# Designing a minibinder against a RES domain protein

The target is a RES domain-containing protein from Phycisphaera mikurensis, and the binder is a helical miniprotein of 73 residues.

Target sequence: MPPPDPQREHVSLAERAAIAQRIKLRLPDLSSWSGVLHRVASPAFARQDDRLAGVGAARFGGRWNPLGLQAVYASFEEATALAESQSIEEFYGLIPDDLRPKTLFRFRAAGLRVLDLTEGSLRNRLRIGEKRLLGCDWRLPPDRSDDGELLAEPLTQAVGRVAAEAGVHALRVPSTRIRGRHNPVVFPRNLPQPDMLQTLHPSDL

Starting binder: MEEELIAFLESQGVDPQDDKGLAKFKKKLKKAMKTGDFSFLPKALRSSKEYAREKLEAMIDMIEEALQDRAKN

The target's site combines helix residues such as R59, F60, I88, F91 and Y92, a strand from R39 to A41, and loops that include L67 and the stretch from W138 to P142.

All structures and binding outcomes here are computed, and none has been measured. Each variant is built on the best design so far, called the reference, and compared with it. Changes always refer to binder residues.

## E2S + Q17L

Does E2S + Q17L enhance predicted affinity over the starting design? Yes, it does.

Both changes lie in loops. S2 sits against target G56 as the glutamate did, while L17 packs on target A44, which the glutamine only grazed. Leucine plausibly suits that small nonpolar surface, though neither change is tested alone. Binder M62 also settles against target R59 and F60, outweighing, perhaps, the loss of binder E3's hydrogen bond to target S85. This variant becomes the reference.

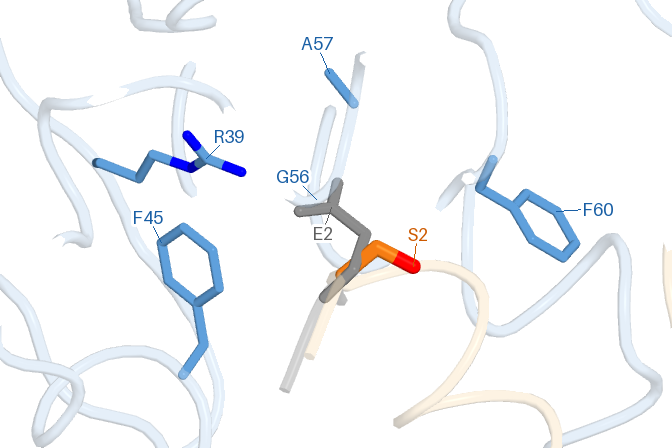
E2S near target F45, G56 and F60, with the old side chain in gray, the new one in orange and target residues in blue. The close-ups each come from a single predicted structure, whose polar contacts are dashed; a bond that most other predictions lack is treated as absent in the text.

## L5F + D18S + K55R

Is the design a worse binder after L5F + D18S + K55R? Yes, it is predicted to bind worse.

In helix 1, F5 gains a contact with target F60. In helix 4, R55 keeps the lysine's packing and hydrogen bond there, and loop position 18 stays off the interface. Elsewhere, binder L45 leaves target Y92 and binder Y51 loses its hydrogen bond to the target R139 backbone. Extra bulk around target F60 may unsettle these neighbors. The reference stands.

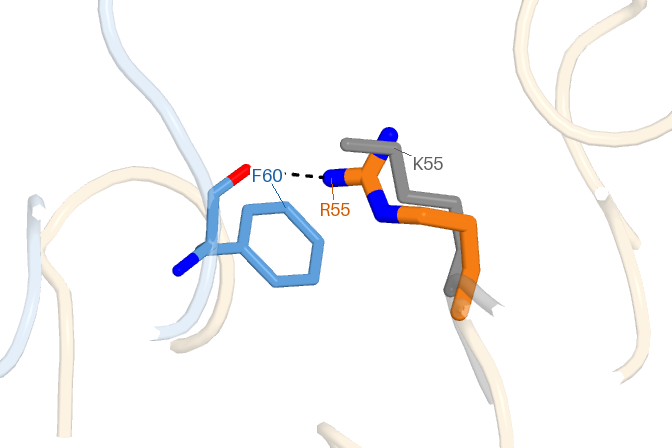
K55R beside target F60.

## E4R + A7Q + P42F

Consider E4R + A7Q + P42F. Does it raise, lower or preserve predicted binding? It lowers it sharply.

The variant has no reliable placement, so only the old contacts can guide us. All three original residues touch target Y92, and E4, in helix 1, also forms a salt bridge with target R139. Reversing that charge while enlarging A7 and loop residue P42 could bring both repulsion and crowding. The changes are dropped.

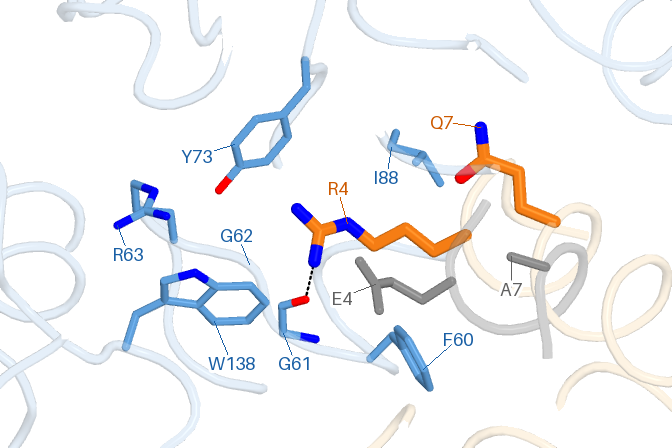
E4R and A7Q, with target F60, I88 and W138.

## A32S + Y51W + E65D

True or false: A32S + Y51W + E65D is predicted to bind less tightly than the reference. False; it is expected to bind more tightly.

In helix 4, the tyrosine at 51 packs on target P141 and hydrogen bonds to the target R139 backbone. Tryptophan keeps both and extends to target L67, L140 and P142, a nonpolar patch well suited to a broad ring. D65 retains the salt bridge to target R59, and position 32 stays clear of the target. W51 is the likeliest contributor, but all three changes enter the new reference together.

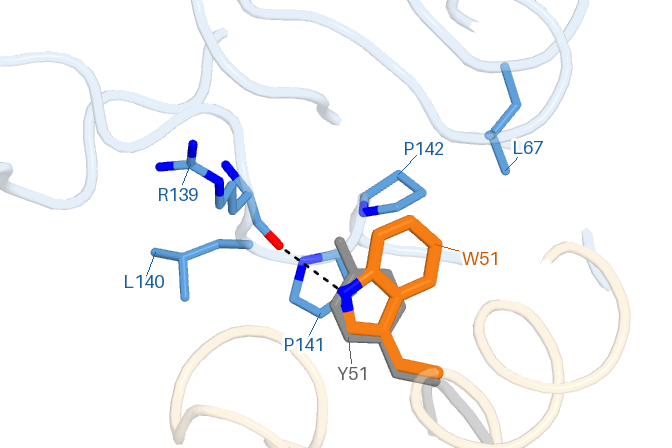
Y51W among target L67, R139, L140, P141 and P142.

## S2K + L45I + E54G

Is predicted binding stronger or weaker with S2K + L45I + E54G? Much weaker.

No dependable pose emerges. In the reference, S2 touches target G56, L45 in helix 3 rests on target Y92 and R139, and E54 meets target L67. Lysine would add positive charge near target R59, isoleucine reshapes a packed side chain, and glycine may loosen helix 4. Any could be responsible, and none is kept.

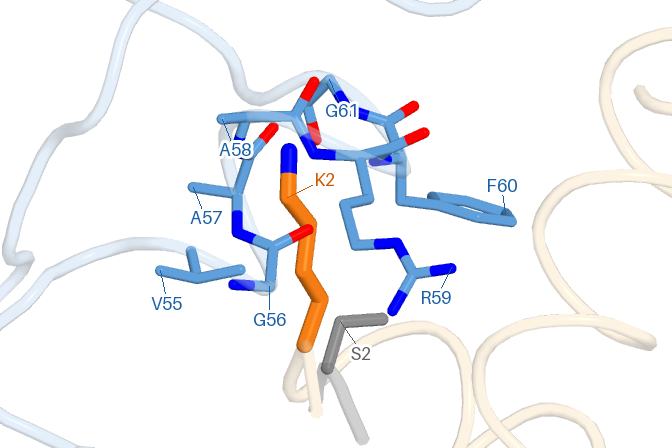
S2K laid onto the reference pose, near target G56, R59 and F60.

## L17E + S47D + K55I

Does L17E + S47D + K55I improve predicted affinity? No, it greatly diminishes it.

Here the model cannot settle on a complex. Glutamate puts a charge where L17 meets target A44, and aspartate adds another in helix 3, where S47 skims target P141. Isoleucine cannot supply the side-chain hydrogen bond that lysine can offer the target F60 backbone. These are possible causes only, and the reference is unchanged.

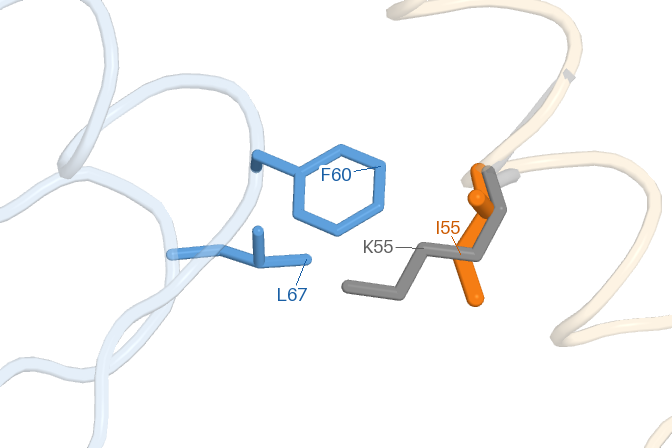
K55I laid onto the reference pose, with target F60 and L67.

## A44P + M62I

Does A44P + M62I make a worse binder? No, predicted binding is about the same.

Binder A44, in helix 3, touches target R139, and proline adds target F91 and L140. However, I62 in helix 4 keeps only target R59, giving up the methionine's contact with target F60, and binder L45 loses target Y92 and R139. Gains and losses seem to cancel, so we keep the reference.

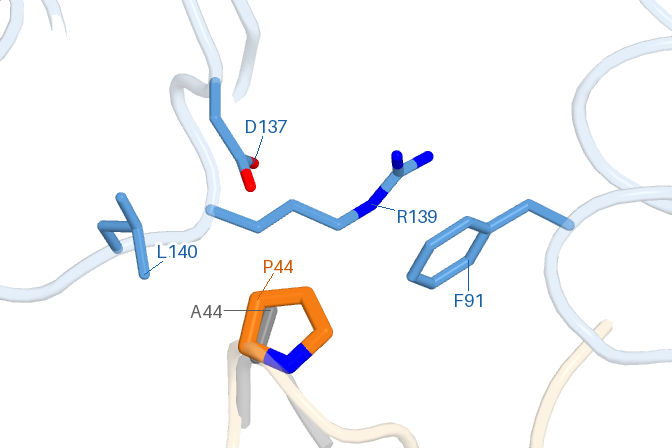
A44P beside target F91, R139 and L140.

## M1N + I6V + M59W

What does M1N + I6V + M59W do to predicted binding: raise, lower or preserve it? It lowers it greatly.

The binder adopts a different pose. Its first residue loses a backbone hydrogen bond to target Q48, and position 6 moves from target A44 and F45 to F60. In helix 4, M59 packs on target F60, but W59 finds no lasting partner. A rigid, bulky ring may not fit where flexible methionine does. The variant is set aside.

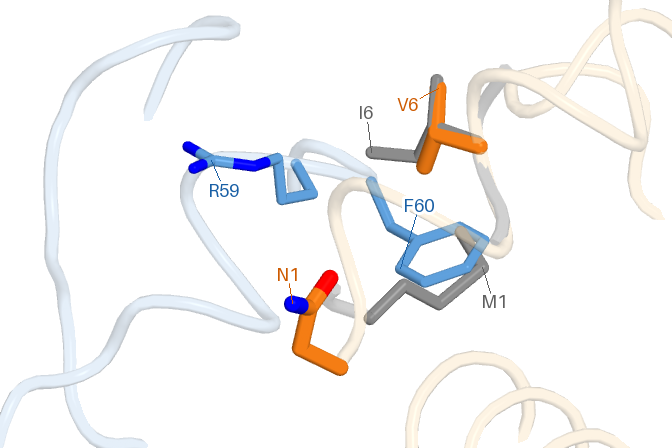
I6V and M1N near target R59 and F60, with the old binder laid onto the new pose.

## E4R + W51Y

True or false: E4R + W51Y should bind less tightly than the reference. True, and by a large predicted margin.

R4 still packs on target F60 and W138, but the salt bridge to target R139 is gone, leaving two positive residues near each other. Y51 keeps its hydrogen bond and its contact with target P141, yet no longer covers target L67, L140 or P142. Both losses probably matter, and neither change is retained.

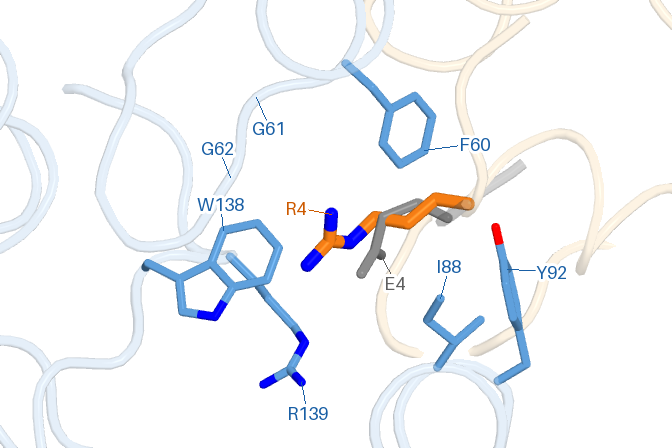
E4R among target F60, Y92, W138 and R139.

## W51Y + K55R + M62I

Stronger or weaker: which describes W51Y + K55R + M62I? Weaker, according to the prediction.

R55 and I62 preserve their predecessors' contacts, while Y51 holds only target P141 and loses the hydrogen bond. Binder L45 also leaves target Y92 and R139. The smaller ring is the natural suspect. The decline is milder than with E4R + W51Y, which suggests that the charge reversal there carries its own cost. The reference stays.

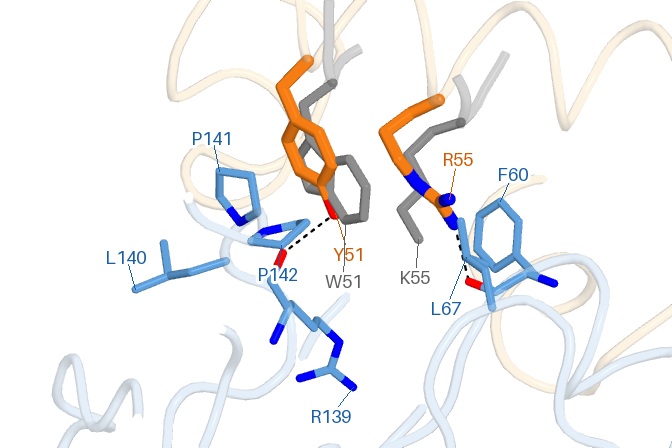
W51Y and K55R, with target F60, L67 and R139 through P142.

## E3L + R70M

Is predicted affinity enhanced by E3L + R70M? No, it is much diminished.

E3, in helix 1, forms a salt bridge with target R39 and packs on target A41 and I88. Leucine keeps only the last of these, and the binder docks differently. Position 70 has no steady contact before or after, so the missing charge pair is the more likely cause. We discard the variant.

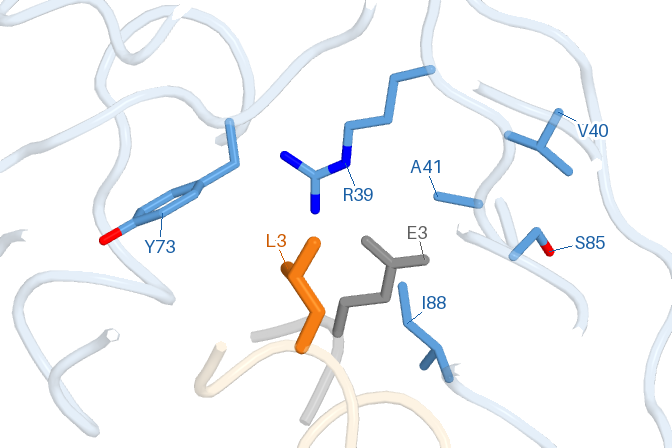
E3L near target R39, A41, S85 and I88.

## F8Y + L17I + A44M

Do we get a worse binder from F8Y + L17I + A44M? Yes, a far worse one in the prediction.

The pose changes. Y8 in helix 1 loses the phenylalanine's contact with target Y92, M44 loses the alanine's contact with target R139, and position 17 moves from target A44 to L67. An added hydroxyl or a longer side chain might disturb close packing, but the contacts do not identify the cause. Nothing is carried forward.

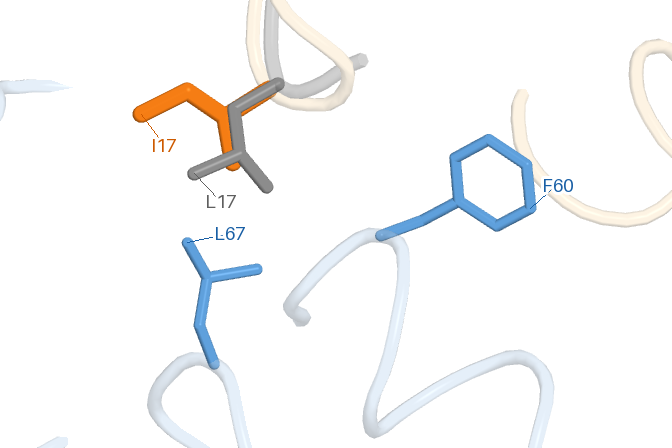
L17I near target F60 and L67, with the old binder laid onto the new pose.

## I6V + A58V

Take I6V + A58V. Is predicted binding raised, lowered or preserved? It is roughly preserved.

The shorter V6 keeps target A44 but no longer reaches F45. In helix 4, V58 packs on target R59 and F60, where alanine only brushed R59, and binder W51 loses target L67. Since valine at 6 is tolerated here, the earlier drop with M1N + I6V + M59W more likely involves the other changes. The reference remains.

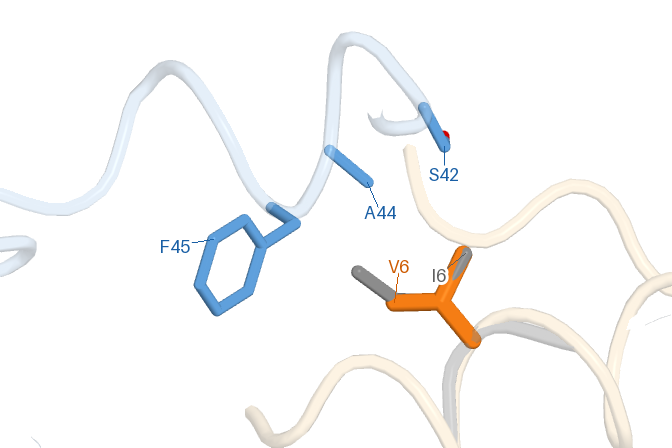
I6V beside target S42, A44 and F45.

## S2T + F8K + E10D

True or false: S2T + F8K + E10D weakens predicted binding. True, it weakens it greatly.

The binder shifts, and all three positions lose their partners: target G56, Y92 and L94, respectively. Binder E3's salt bridge also breaks. Position 10 no longer sits near the like charge of target E89, but any relief appears insufficient. Lysine is probably a poor substitute for a ring packed on tyrosine. These changes are not kept.

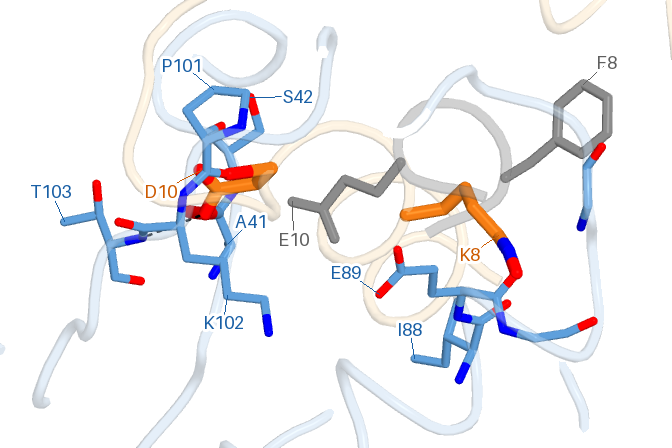
E10D and F8K near target I88, E89 and K102, with the old binder laid onto the new pose.

## E4Q + I6K + L17F

Would you call E4Q + I6K + L17F stronger or weaker? Its predicted binding is far weaker.

In a shifted pose, neutral Q4 still meets target F60 and W138, but lacks the salt bridge to target R139 and the hydrogen bond to target Y92. K6 abandons the nonpolar target A44 and F45, and F17 ends up against target K102. Removing a paired charge and placing another on a hydrophobic patch could each hurt. The reference holds.

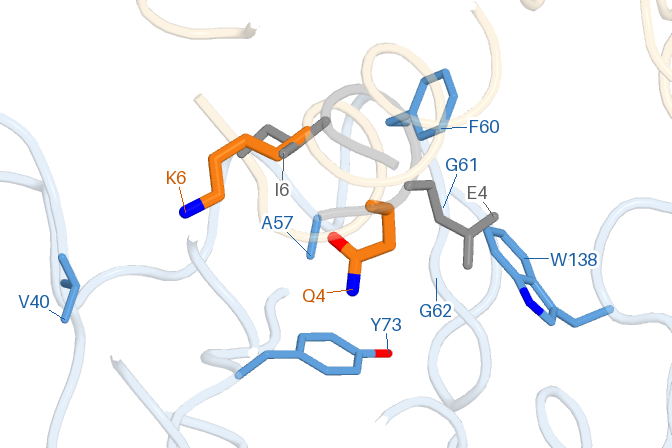
E4Q and I6K near target V40, F60 and W138, with the old binder laid onto the new pose.

## W51I + K55Y

Does W51I + K55Y show higher predicted affinity than the reference? No, much lower.

Y55 retains the packing and hydrogen bond at target F60. I51 touches only target P141 and makes no hydrogen bond, while binder A44 and L45 come away from target R139. Hydrophobicity alone seems insufficient at 51, where ring size and a hydrogen bond donor probably count too. Neither change is adopted.

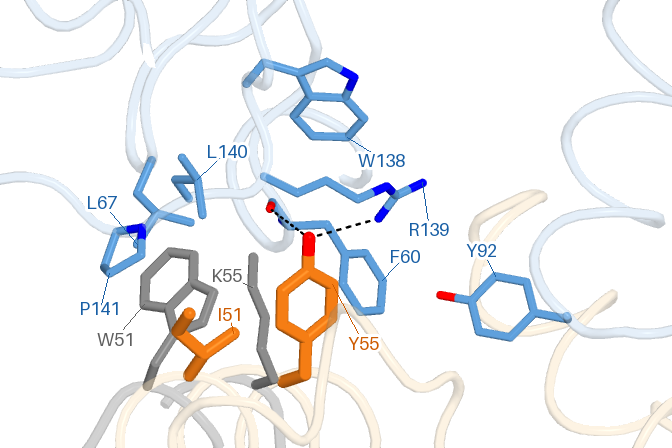
W51I and K55Y, with target F60, L67, R139 and P141.

## M59R + D65Q

Is the binder worse after M59R + D65Q? Yes, it is expected to bind worse.

Binder R59 keeps the methionine's packing on target F60 and adds a hydrogen bond to target Y92. Farther along helix 4, neutral Q65 loses the salt bridge to target R59, and binder A44 and L45 again leave target R139. The new bond apparently fails to repay those losses, so the reference is retained.

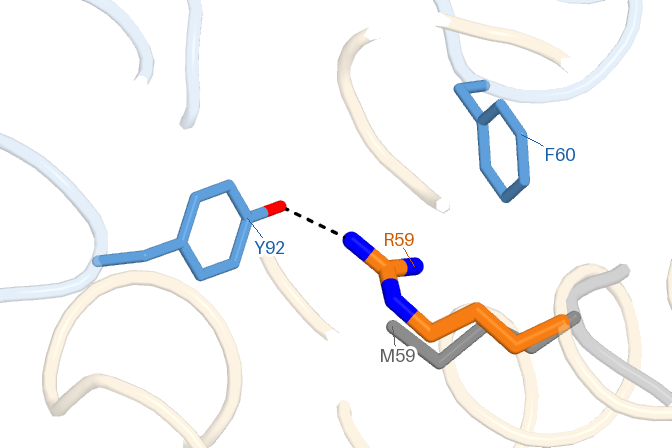
M59R beside target F60 and Y92.

## E3S + W51I

Consider E3S + W51I. Does predicted binding rise, fall or hold? It falls steeply.

The binder sits in another pose. S3 loses the salt bridge to target R39 and merely grazes target R59, and I51 has none of the tryptophan's contacts. Each position has also been changed in other weaker variants, consistent with both helping to anchor the binder. This variant is dropped.

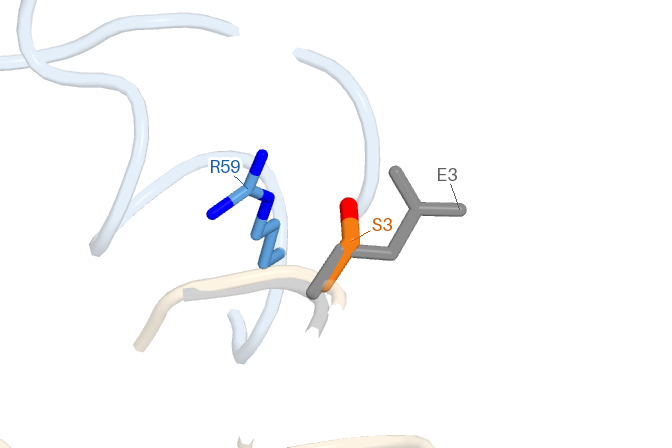
E3S near target R59, with the old binder laid onto the new pose.

## The resulting design

The best design carries E2S + Q17L + A32S + Y51W + E65D. It is predicted to bind better than the starting design, and its interface is modelled with confidence.

Final binder: MSEELIAFLESQGVDPLDDKGLAKFKKKLKKSMKTGDFSFLPKALRSSKEWAREKLEAMIDMIEDALQDRAKN

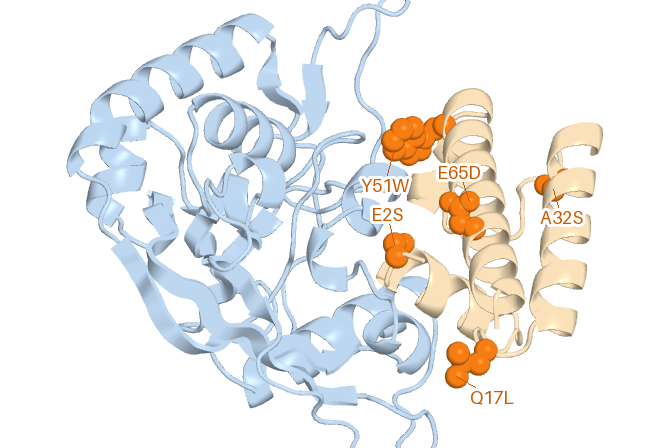
The final complex, with the target in pale blue, the binder in pale orange and side chains that differ from the start as orange spheres.

## What this target wants

The predictions favor acidic side chains facing the target's arginines: binder E3 with target R39, binder E4 with target R139, and aspartate or glutamate at binder 65 with target R59. At binder 51 they favor tryptophan, which covers target L67 and L140 through P142 while hydrogen bonding to the R139 backbone.

They also favor fitted, largely nonpolar packing. Binder A7, F8, P42 and L45 surround target Y92, binder K55, M59 and M62 meet target F60, and binder I6 and L17 cover target A44. Valine at 6 and proline at 44 appear tolerable alongside their partner changes.

Because changes always come in groups, the individual lessons remain inferences. The predictions argue against neutralizing or reversing the paired acids, shrinking the ring at 51, and putting charges at binder positions 6, 8 or 17.